# A minibinder on the strands of a PaaI family thioesterase

The binder covers a patch of β-strands and an adjoining loop on a PaaI family thioesterase from Euzebyales. The surface mixes aromatic and aliphatic side chains with charged ones. All structures and binding changes here are computed from modelled interfaces, not measured.

Target sequence: MPTPEEVRRRFAGTPLYPLLGIALVEIEPDRVVAAMTAAAVHCNIDGVVHGGLYGLLADTAMGCAARTGQSAGSRNKTLEMSVDFFAGAAAGDRLRAEGVVTARAGRFAWAEATVTAAPGDEPPRPIGRARSLNYEVPSG

Starting binder: SNLPPNTMAGIMLELVRVLKSAERKGEITLKASASYGEDAFGKMLARLETEWEKDGKKQRSTLYGYMTESEFLEILKAINA

The two are predicted to dock like this:
């Protein structure tokens, strides 16, 4: 099982995450929370956070959660993901995706995520959810 | 059957094999199909669908992959084993 440090190291080695302001804020066996604060750069022409970022944030959380049960030196591959969109988010909103592995079989991990937004100091509200099937690509 | 694990054909075959016990118990359903004819690269587009119930709701996980007819037949053989 990879250590929380190994999960963080592989995450930190991916330039996309610091570029978009995505961070891992909780790492536990089968459970990872990813977070970001929405800014103008994340928004579409209508001033709304691009729905693709819900998917990216959710896939990050679910994929890292899958990693917590995979072998050291392996890598995670998302085979399929679906995202349901409930509500929009805007610049200034604090976004979170809580990814949880719900089942494992062999090298496969099924995961789910909830995506929430918290405007200013307000309580978070659900803005989406996701499901994915993840596969452990063996080292070597 | 020794399809390479890094291809979708190999991954789908592996999925069928790890889920076979659950499928035999009726806990999940496995279905595979492929589109008629090959694409310009000599392959078929195959689909593998897994269905189950969670909290009374039907759940589904679907994989797609391009593969040869021979590779697809290996997946069907595993499903029917």
């Amino acid at each position: 099982m990879p250590t929380p440090e190994e999960v963080r190291r592989r995450f930190a080695g991916t330039p996309l995450y610091p570029l978009l302001g995505i961070a891992l804020v909780e790492i536990e066996p089968d459970r990872v929370v990813a977070a970001m604060t929405a800014a103008a750069v994340h928004c579409n022409i209508d001033g709304v956070v691009h729905g693709g970022l819900y998917g990216l944030l959710a896939d990050t959380a679910m994929g890292c959660a899958a990693r917590t049960g995979q072998s050291a030196g392996s890598r995670n591959k998302t085979l399929e993901m679906s995202v349901d969109f409930f509500a929009g988010a805007a610049a200034g909103d604090r976004l979170r995706a809580e990814g949880v592995v719900t089942a494992r079989a062999g090298r496969f991990a099924w995961a789910e995520a909830t995506v929430t937004a918290a405007p200013g100091d307000e309580p978070p509200r659900p803005i989406g959810r996701a499901r994915s099937l993840n596969y452990e690509v063996p080292s070597g | 059957s020794n399809l390479p694990p890094n291809t979708m054909a190999g991954i789908m075959l592996e999925l069928v094999r790890v889920l076979k016990s659950a499928e035999r118990k009726g806990e999940i359903t496995l279905k595979a199909s492929a589109s008629y004819g090959e694409d310009a690269f000599g392959k078929m587009l195959a689909r593998l669908e897994t269905e189950w119930e969670k909290d009374g709701k039907k759940q589904r996980s679907t994989l797609y992959g391009y593969m040869t007819e021979s590779e697809f037949l290996e997946i069907l053989k595993a499903i029917n084993a």

Each mutant is made from, and compared with, the template, meaning the best design so far. Substituted residues always belong to the binder, and the residues they touch belong to the target.

## Helix 1 and strand 2

Q: Binder Pro5, in a loop, grazes target Tyr135, while Val18, in helix 1, rests against Ala105 and Phe108. What does serine in place of each do?

A: The pair is predicted to strengthen binding, and this mutant becomes the template. Ser5 still grazes Tyr135, and Ser18 only brushes Phe108. Elsewhere, binder Trp52 and Gln59 reach target Ala103, Gln59 hydrogen-bonds to Thr102, and binder Lys54 loses its salt bridge to Glu112. A small shift in seating may explain the gain, but neither serine can be credited alone.

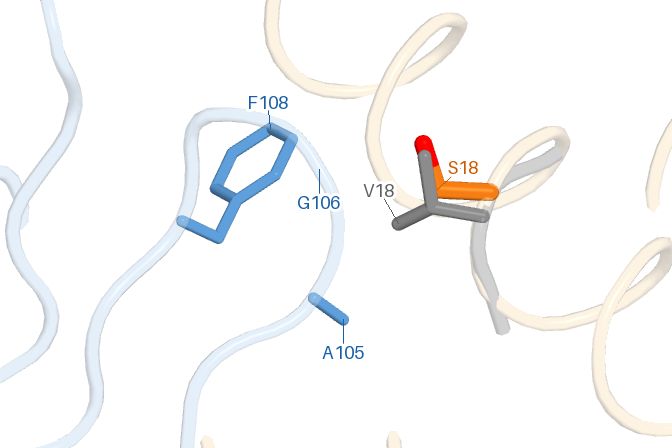
Serine in place of Val18 near Ala105, Gly106 and Phe108, with the old side chain gray, the new one orange and target residues blue. Only one of the repeated predictions is pictured each time, with dashes for its possible hydrogen bonds; a bond that most other predictions lack is treated as absent in the text.

Q: Trp52, on strand 2, lies against target Ala103 and Trp110. Loop residue Gln59 touches both and hydrogen-bonds to Thr102. What about phenylalanine in place of Trp52 and glutamate in place of Gln59?

A: These substitutions are predicted to strengthen binding and are carried forward. Both residues keep their partners, although Glu59 sits near the like-charged target Glu112. The smaller ring may fit more easily beside Trp110, but the contacts offer no clear explanation.

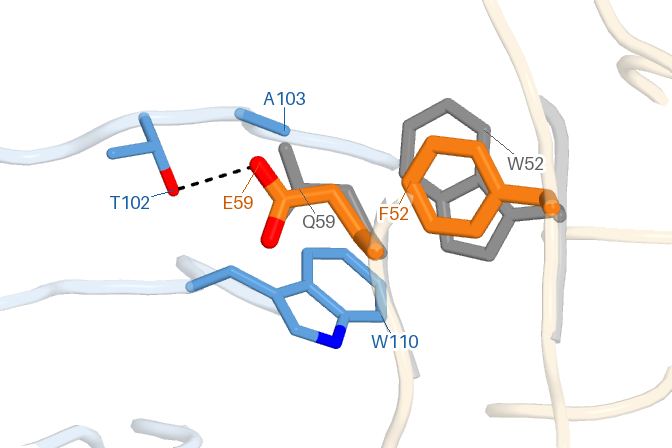
Phenylalanine in place of Trp52 and glutamate in place of Gln59, with target Thr102, Ala103 and Trp110.

## The periphery and the helix face

Q: Neither Glu23, in helix 1, nor Phe41, in a loop, makes steady target contact. What follows from alanine in place of Glu23 and aspartate in place of Phe41?

A: Binding is predicted to weaken. Neither new residue reaches the target, and binder Lys57 gains a salt bridge to Glu112. The contacts do not explain the loss, which might arise within the binder's own fold.

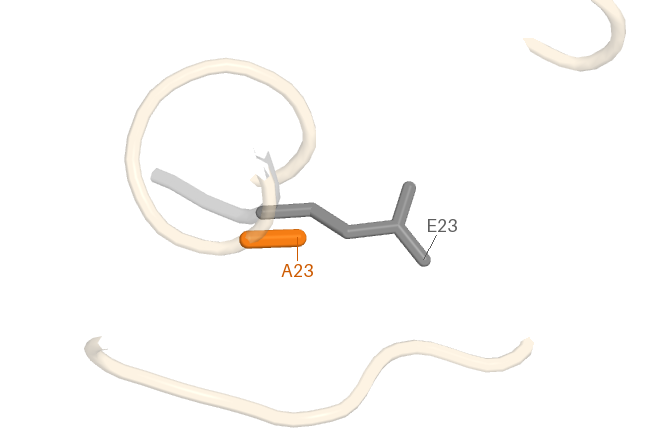
Alanine in place of Glu23, with no target residue close enough to draw.

Q: Ser1 has no steady partner, and Leu15, in helix 1, nestles against target Phe108 and Trp110. How does arginine in place of Ser1, with methionine in place of Leu15, fare?

A: This mutant is predicted to weaken binding. Arg1 finds no partner, while Met15 keeps Phe108 but trades Trp110 for Leu133. Branched leucine may fill the space between the two rings better than flexible methionine.

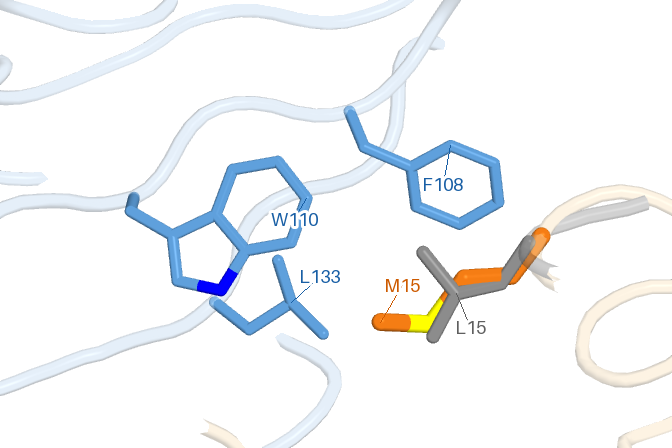
Methionine in place of Leu15, with target Phe108, Trp110 and Leu133.

## Strand 3 and the loops

Q: Loop residue Asn6 lightly touches target Lys77, and Thr62, on strand 3, lightly touches Glu80. What about alanine in place of Asn6 and asparagine in place of Thr62?

A: Predicted binding is essentially unchanged, so the template stays. Ala6 brushes Lys77 and Tyr135. Backbone hydrogen bonds appear from Asn62 to Glu80 and from binder Arg60 to Trp110, perhaps merely replacing bonds to water.

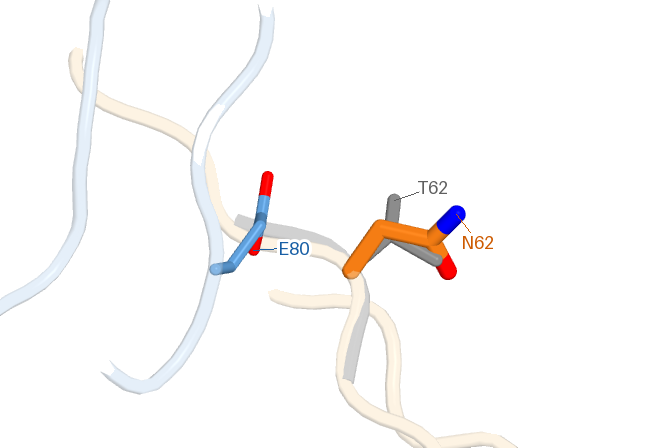
Asparagine in place of Thr62, beside target Glu80.

Q: Ser5 skims target Tyr135. Glu59 hydrogen-bonds to Thr102, touches Ala103 and Trp110, and lies near Glu112. What happens with lysine in place of Ser5 and methionine in place of Glu59?

A: Binding is predicted to hold about level, and neither substitution is kept. Lys5 has no steady contact. Met59 retains Ala103 and Trp110, shedding both the hydrogen bond and the charge repulsion. Those effects may cancel, or both may be minor.

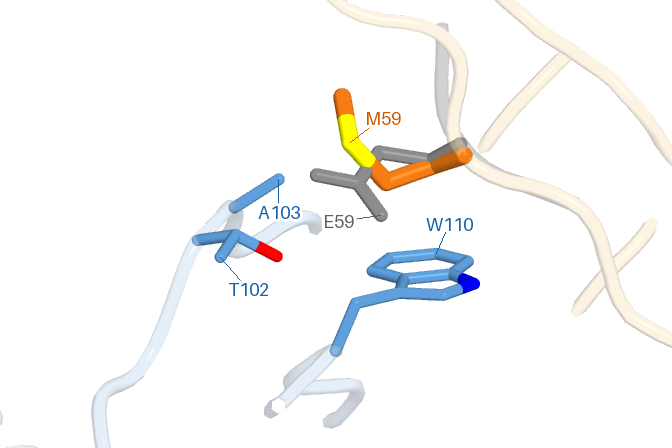
Methionine in place of Glu59, with target Thr102, Ala103 and Trp110.

## Around target Arg107 and Trp110

Q: Glu14, in helix 1, forms a salt bridge with target Arg107, hydrogen-bonds to Tyr135 and leans on Phe108. Arg60, on strand 3, makes a backbone hydrogen bond to Arg131. What about phenylalanine in place of Glu14 and leucine in place of Arg60?

A: The combination is predicted to weaken binding sharply. Leu60 keeps the backbone bond. Phe14 touches Phe108 and Tyr135 but makes neither polar link, so losing the carboxylate is the likelier cause.

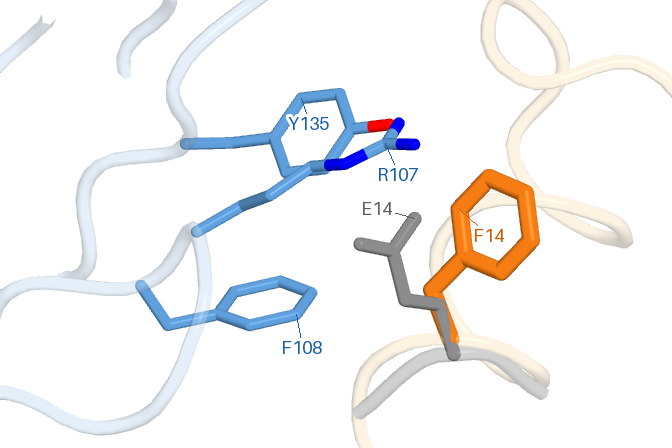
Phenylalanine in place of Glu14, with target Arg107, Phe108 and Tyr135.

Q: Leu15 contacts target Phe108 and Trp110, and Glu59 contacts Thr102, Ala103 and Trp110. What results from threonine in place of Leu15 and arginine in place of Glu59?

A: Binding is predicted to weaken greatly, and no reliable bound arrangement emerges. Short, polar threonine probably covers the rings poorly. Arginine might have been expected to suit nearby target Glu112, but its own effect cannot be separated.

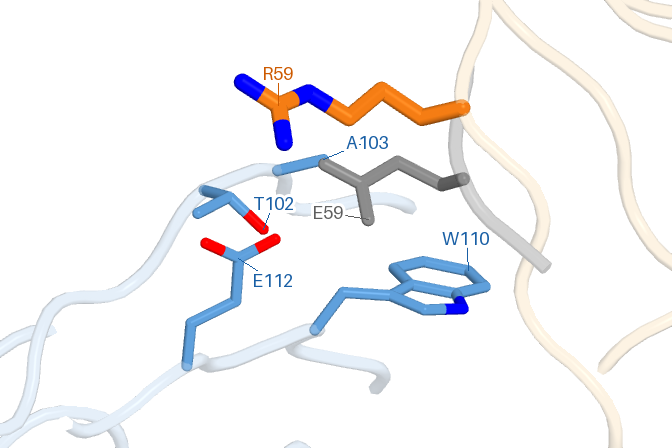
Arginine in place of Glu59, overlaid on the template's position, with target Thr102, Ala103, Trp110 and Glu112.

Q: Suppose arginine in place of the unengaged Ser1 now comes with lysine in place of Leu15, the neighbor of target Phe108 and Trp110. What then?

A: This is predicted to weaken binding severely, leaving the binder's placement uncertain. The earlier Arg1 mutant with Met15 lost less, so lysine accounts for the difference. Burying its charge in a hydrophobic patch is probably costly.

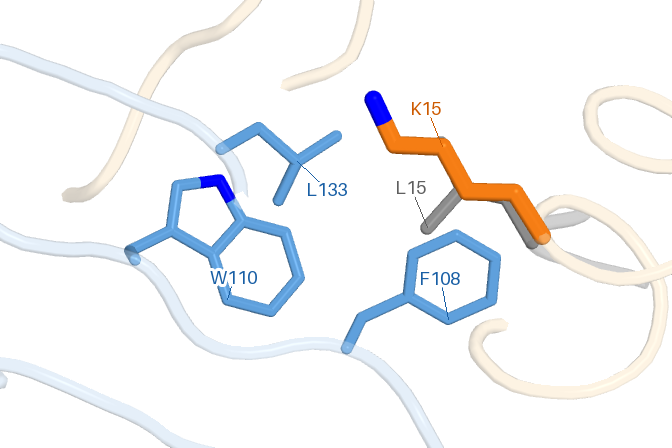
Lysine in place of Leu15, with target Phe108, Trp110 and Leu133.

Q: Ser18 grazes target Gly106 and Phe108, helix residue Arg24 has no steady partner, and Glu59 meets Thr102, Ala103 and Trp110. What about valine in place of Ser18, lysine in place of Arg24 and proline in place of Glu59?

A: Together they are predicted to strengthen binding, giving a new template. The restored Val18 sits against Ala105 and Gly106, while Lys24 stays uninvolved. Pro59 keeps Ala103 and Trp110, and binder Arg60 now lies against Arg131 despite their like charges. Better nonpolar contact and a stiffer loop are plausible reasons, since removing Glu59's charge brought no gain in the methionine mutant.

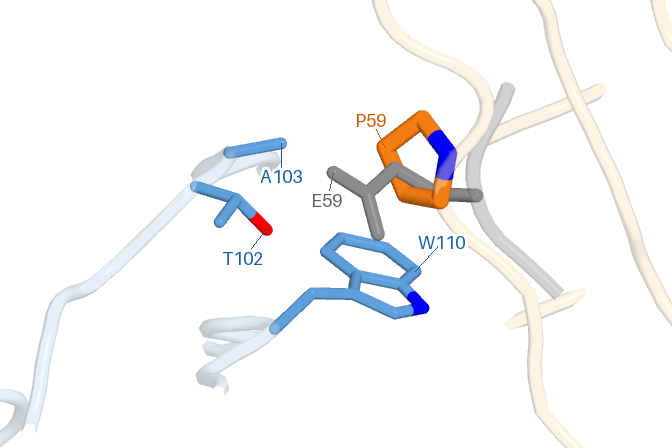
Proline in place of Glu59, with target Thr102, Ala103 and Trp110.

## Where helix and strands meet the target

Q: Glu14 links to target Arg107 and Tyr135, and Arg60 lies along Arg131. What is the effect of glutamine in place of Glu14 and glutamate in place of Arg60?

A: Binding is predicted to weaken drastically, with no dependable model of the complex. Neutral glutamine cannot form the salt bridge, which may be the reason. Glu60 could in principle attract Arg131, yet may also contribute to the loss.

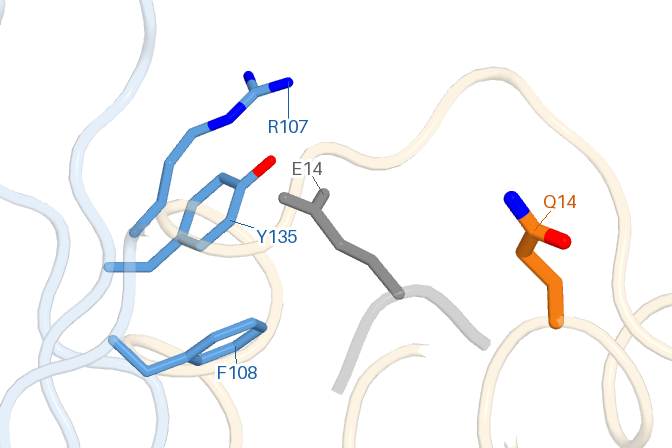
Glutamine in place of Glu14, overlaid on the template's position, with target Arg107, Phe108 and Tyr135.

Q: Phe52 touches target Ala103 and Trp110, Thr62 brushes Glu80, and Leu63, on strand 3, rests on Leu79 and Leu133. What about aspartate in place of both Phe52 and Thr62, with tyrosine in place of Leu63?

A: The trio is predicted to weaken binding greatly, and the binder cannot be placed with confidence. Each substitution is suspect: Asp52 brings charge to a nonpolar spot, Asp62 could repel Glu80, and Tyr63 may crowd the leucines.

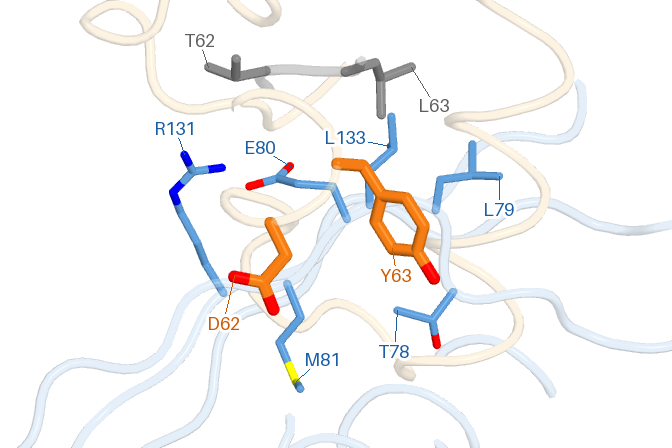
Tyrosine in place of Leu63 and aspartate in place of Thr62, overlaid on the template's position, near target Leu79, Glu80, Arg131 and Leu133.

Q: Glu14 pairs with target Arg107, Leu15 meets Phe108 and Trp110, and Arg60 meets Arg131. What follows from glutamine in place of Glu14, methionine in place of Leu15 and histidine in place of Arg60?

A: Binding is predicted to weaken steeply, and the docking is unresolved. The missing salt bridge is again a likely cause, perhaps compounded by Met15. Every Glu14 mutant also changes Arg60, however, so their roles remain entangled.

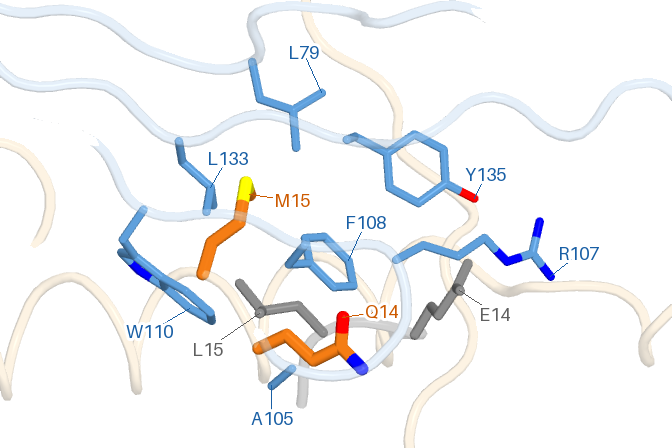
Glutamine in place of Glu14 and methionine in place of Leu15, overlaid on the template's position, near target Arg107, Phe108, Trp110 and Tyr135.

Q: Phe52 covers target Ala103 and Trp110, while Thr62 just reaches Glu80. How does valine in place of Phe52, with lysine in place of Thr62, compare?

A: It is predicted to weaken binding substantially, and yields no trustworthy complex. Valine is hydrophobic but may be too short to replace the ring. Any attraction between Lys62 and Glu80 fails to compensate.

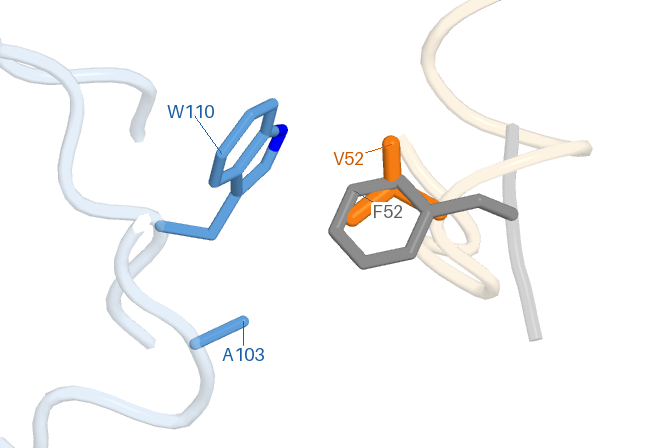
Valine in place of Phe52, with target Ala103 and Trp110.

## Along helix 1

Q: Val18 contacts target Ala105 and Gly106, and Leu19 contacts Trp110. What about isoleucine in place of Val18 and phenylalanine in place of Leu19?

A: Binding is predicted to weaken markedly. Ile18 touches Ala105 and Phe108, and Phe19 touches Ala105 and Trp110. Binder Lys57 gains a salt bridge to Glu112, and binder Ser61 a hydrogen bond to Trp110. The contacts do not explain the loss, though extra bulk may unseat the helix.

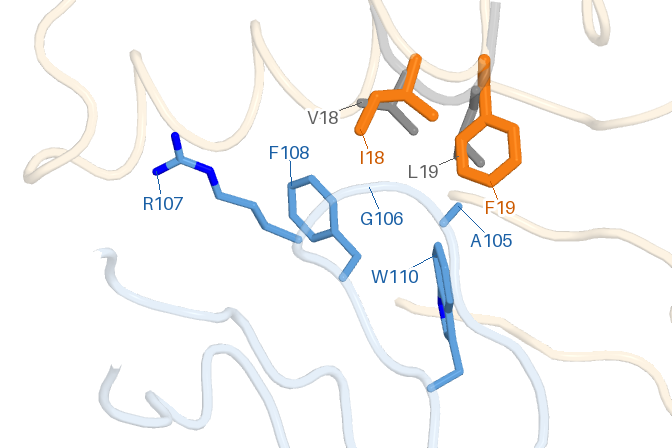
Isoleucine in place of Val18 and phenylalanine in place of Leu19, near target Ala105, Phe108 and Trp110.

Q: Ile11 lies against target Leu79, Phe108 and Tyr135, Val18 against Ala105 and Gly106, and Thr62 grazes Glu80. What about valine in place of Ile11, threonine in place of Val18 and lysine in place of Thr62?

A: Predicted binding stays about the same, and the template stands. Val11 keeps all three partners, Thr18 keeps Ala105, and Lys62 makes a backbone hydrogen bond to Glu80. Lys62 being tolerated here points to Val52 as the cause of the earlier loss.

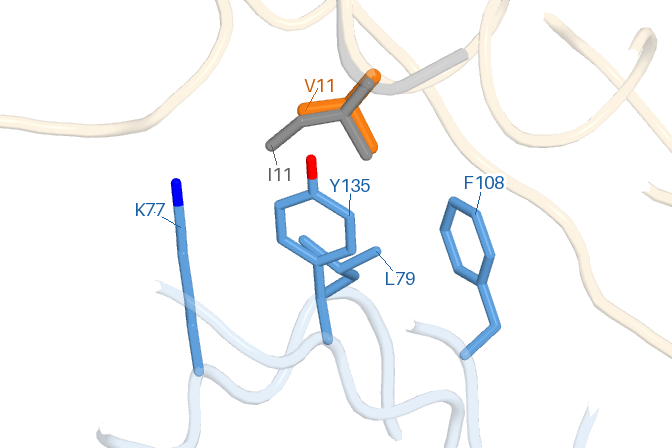
Valine in place of Ile11, with target Lys77, Leu79, Phe108 and Tyr135.

## What the target asks of a binder

The best design overall carries Ser5, Lys24, Phe52 and Pro59, and is predicted to bind far more strongly than the start.

Final binder: SNLPSNTMAGIMLELVRVLKSAEKKGEITLKASASYGEDAFGKMLARLETEFEKDGKKPRSTLYGYMTESEFLEILKAINA

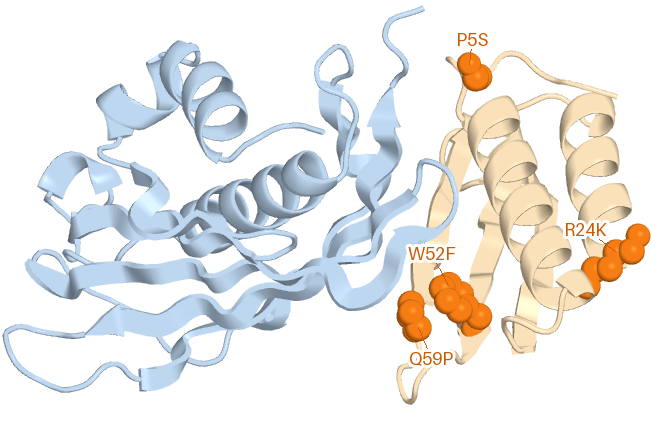
The final complex, with the target pale blue, the binder pale orange and side chains that differ from the start as orange spheres.

The predictions favor a close nonpolar fit over target Phe108 and Trp110: leucine at binder positions 15 and 19, an aromatic ring at 52, and proline at 59. Position 11 accepts isoleucine or valine, and 18 suits a compact side chain such as valine or threonine. Leu63 covers target Leu79 and Leu133. The predictions also favor keeping Glu14, linked to target Arg107 and Tyr135, together with Arg60. Positions 5, 6 and 62 appear more forgiving.

They argue against charge or polarity at 15, a small side chain at 52, and enlarging 18 and 19 together. Extra hydrogen bonds or salt bridges at the rim do not by themselves signal stronger predicted binding.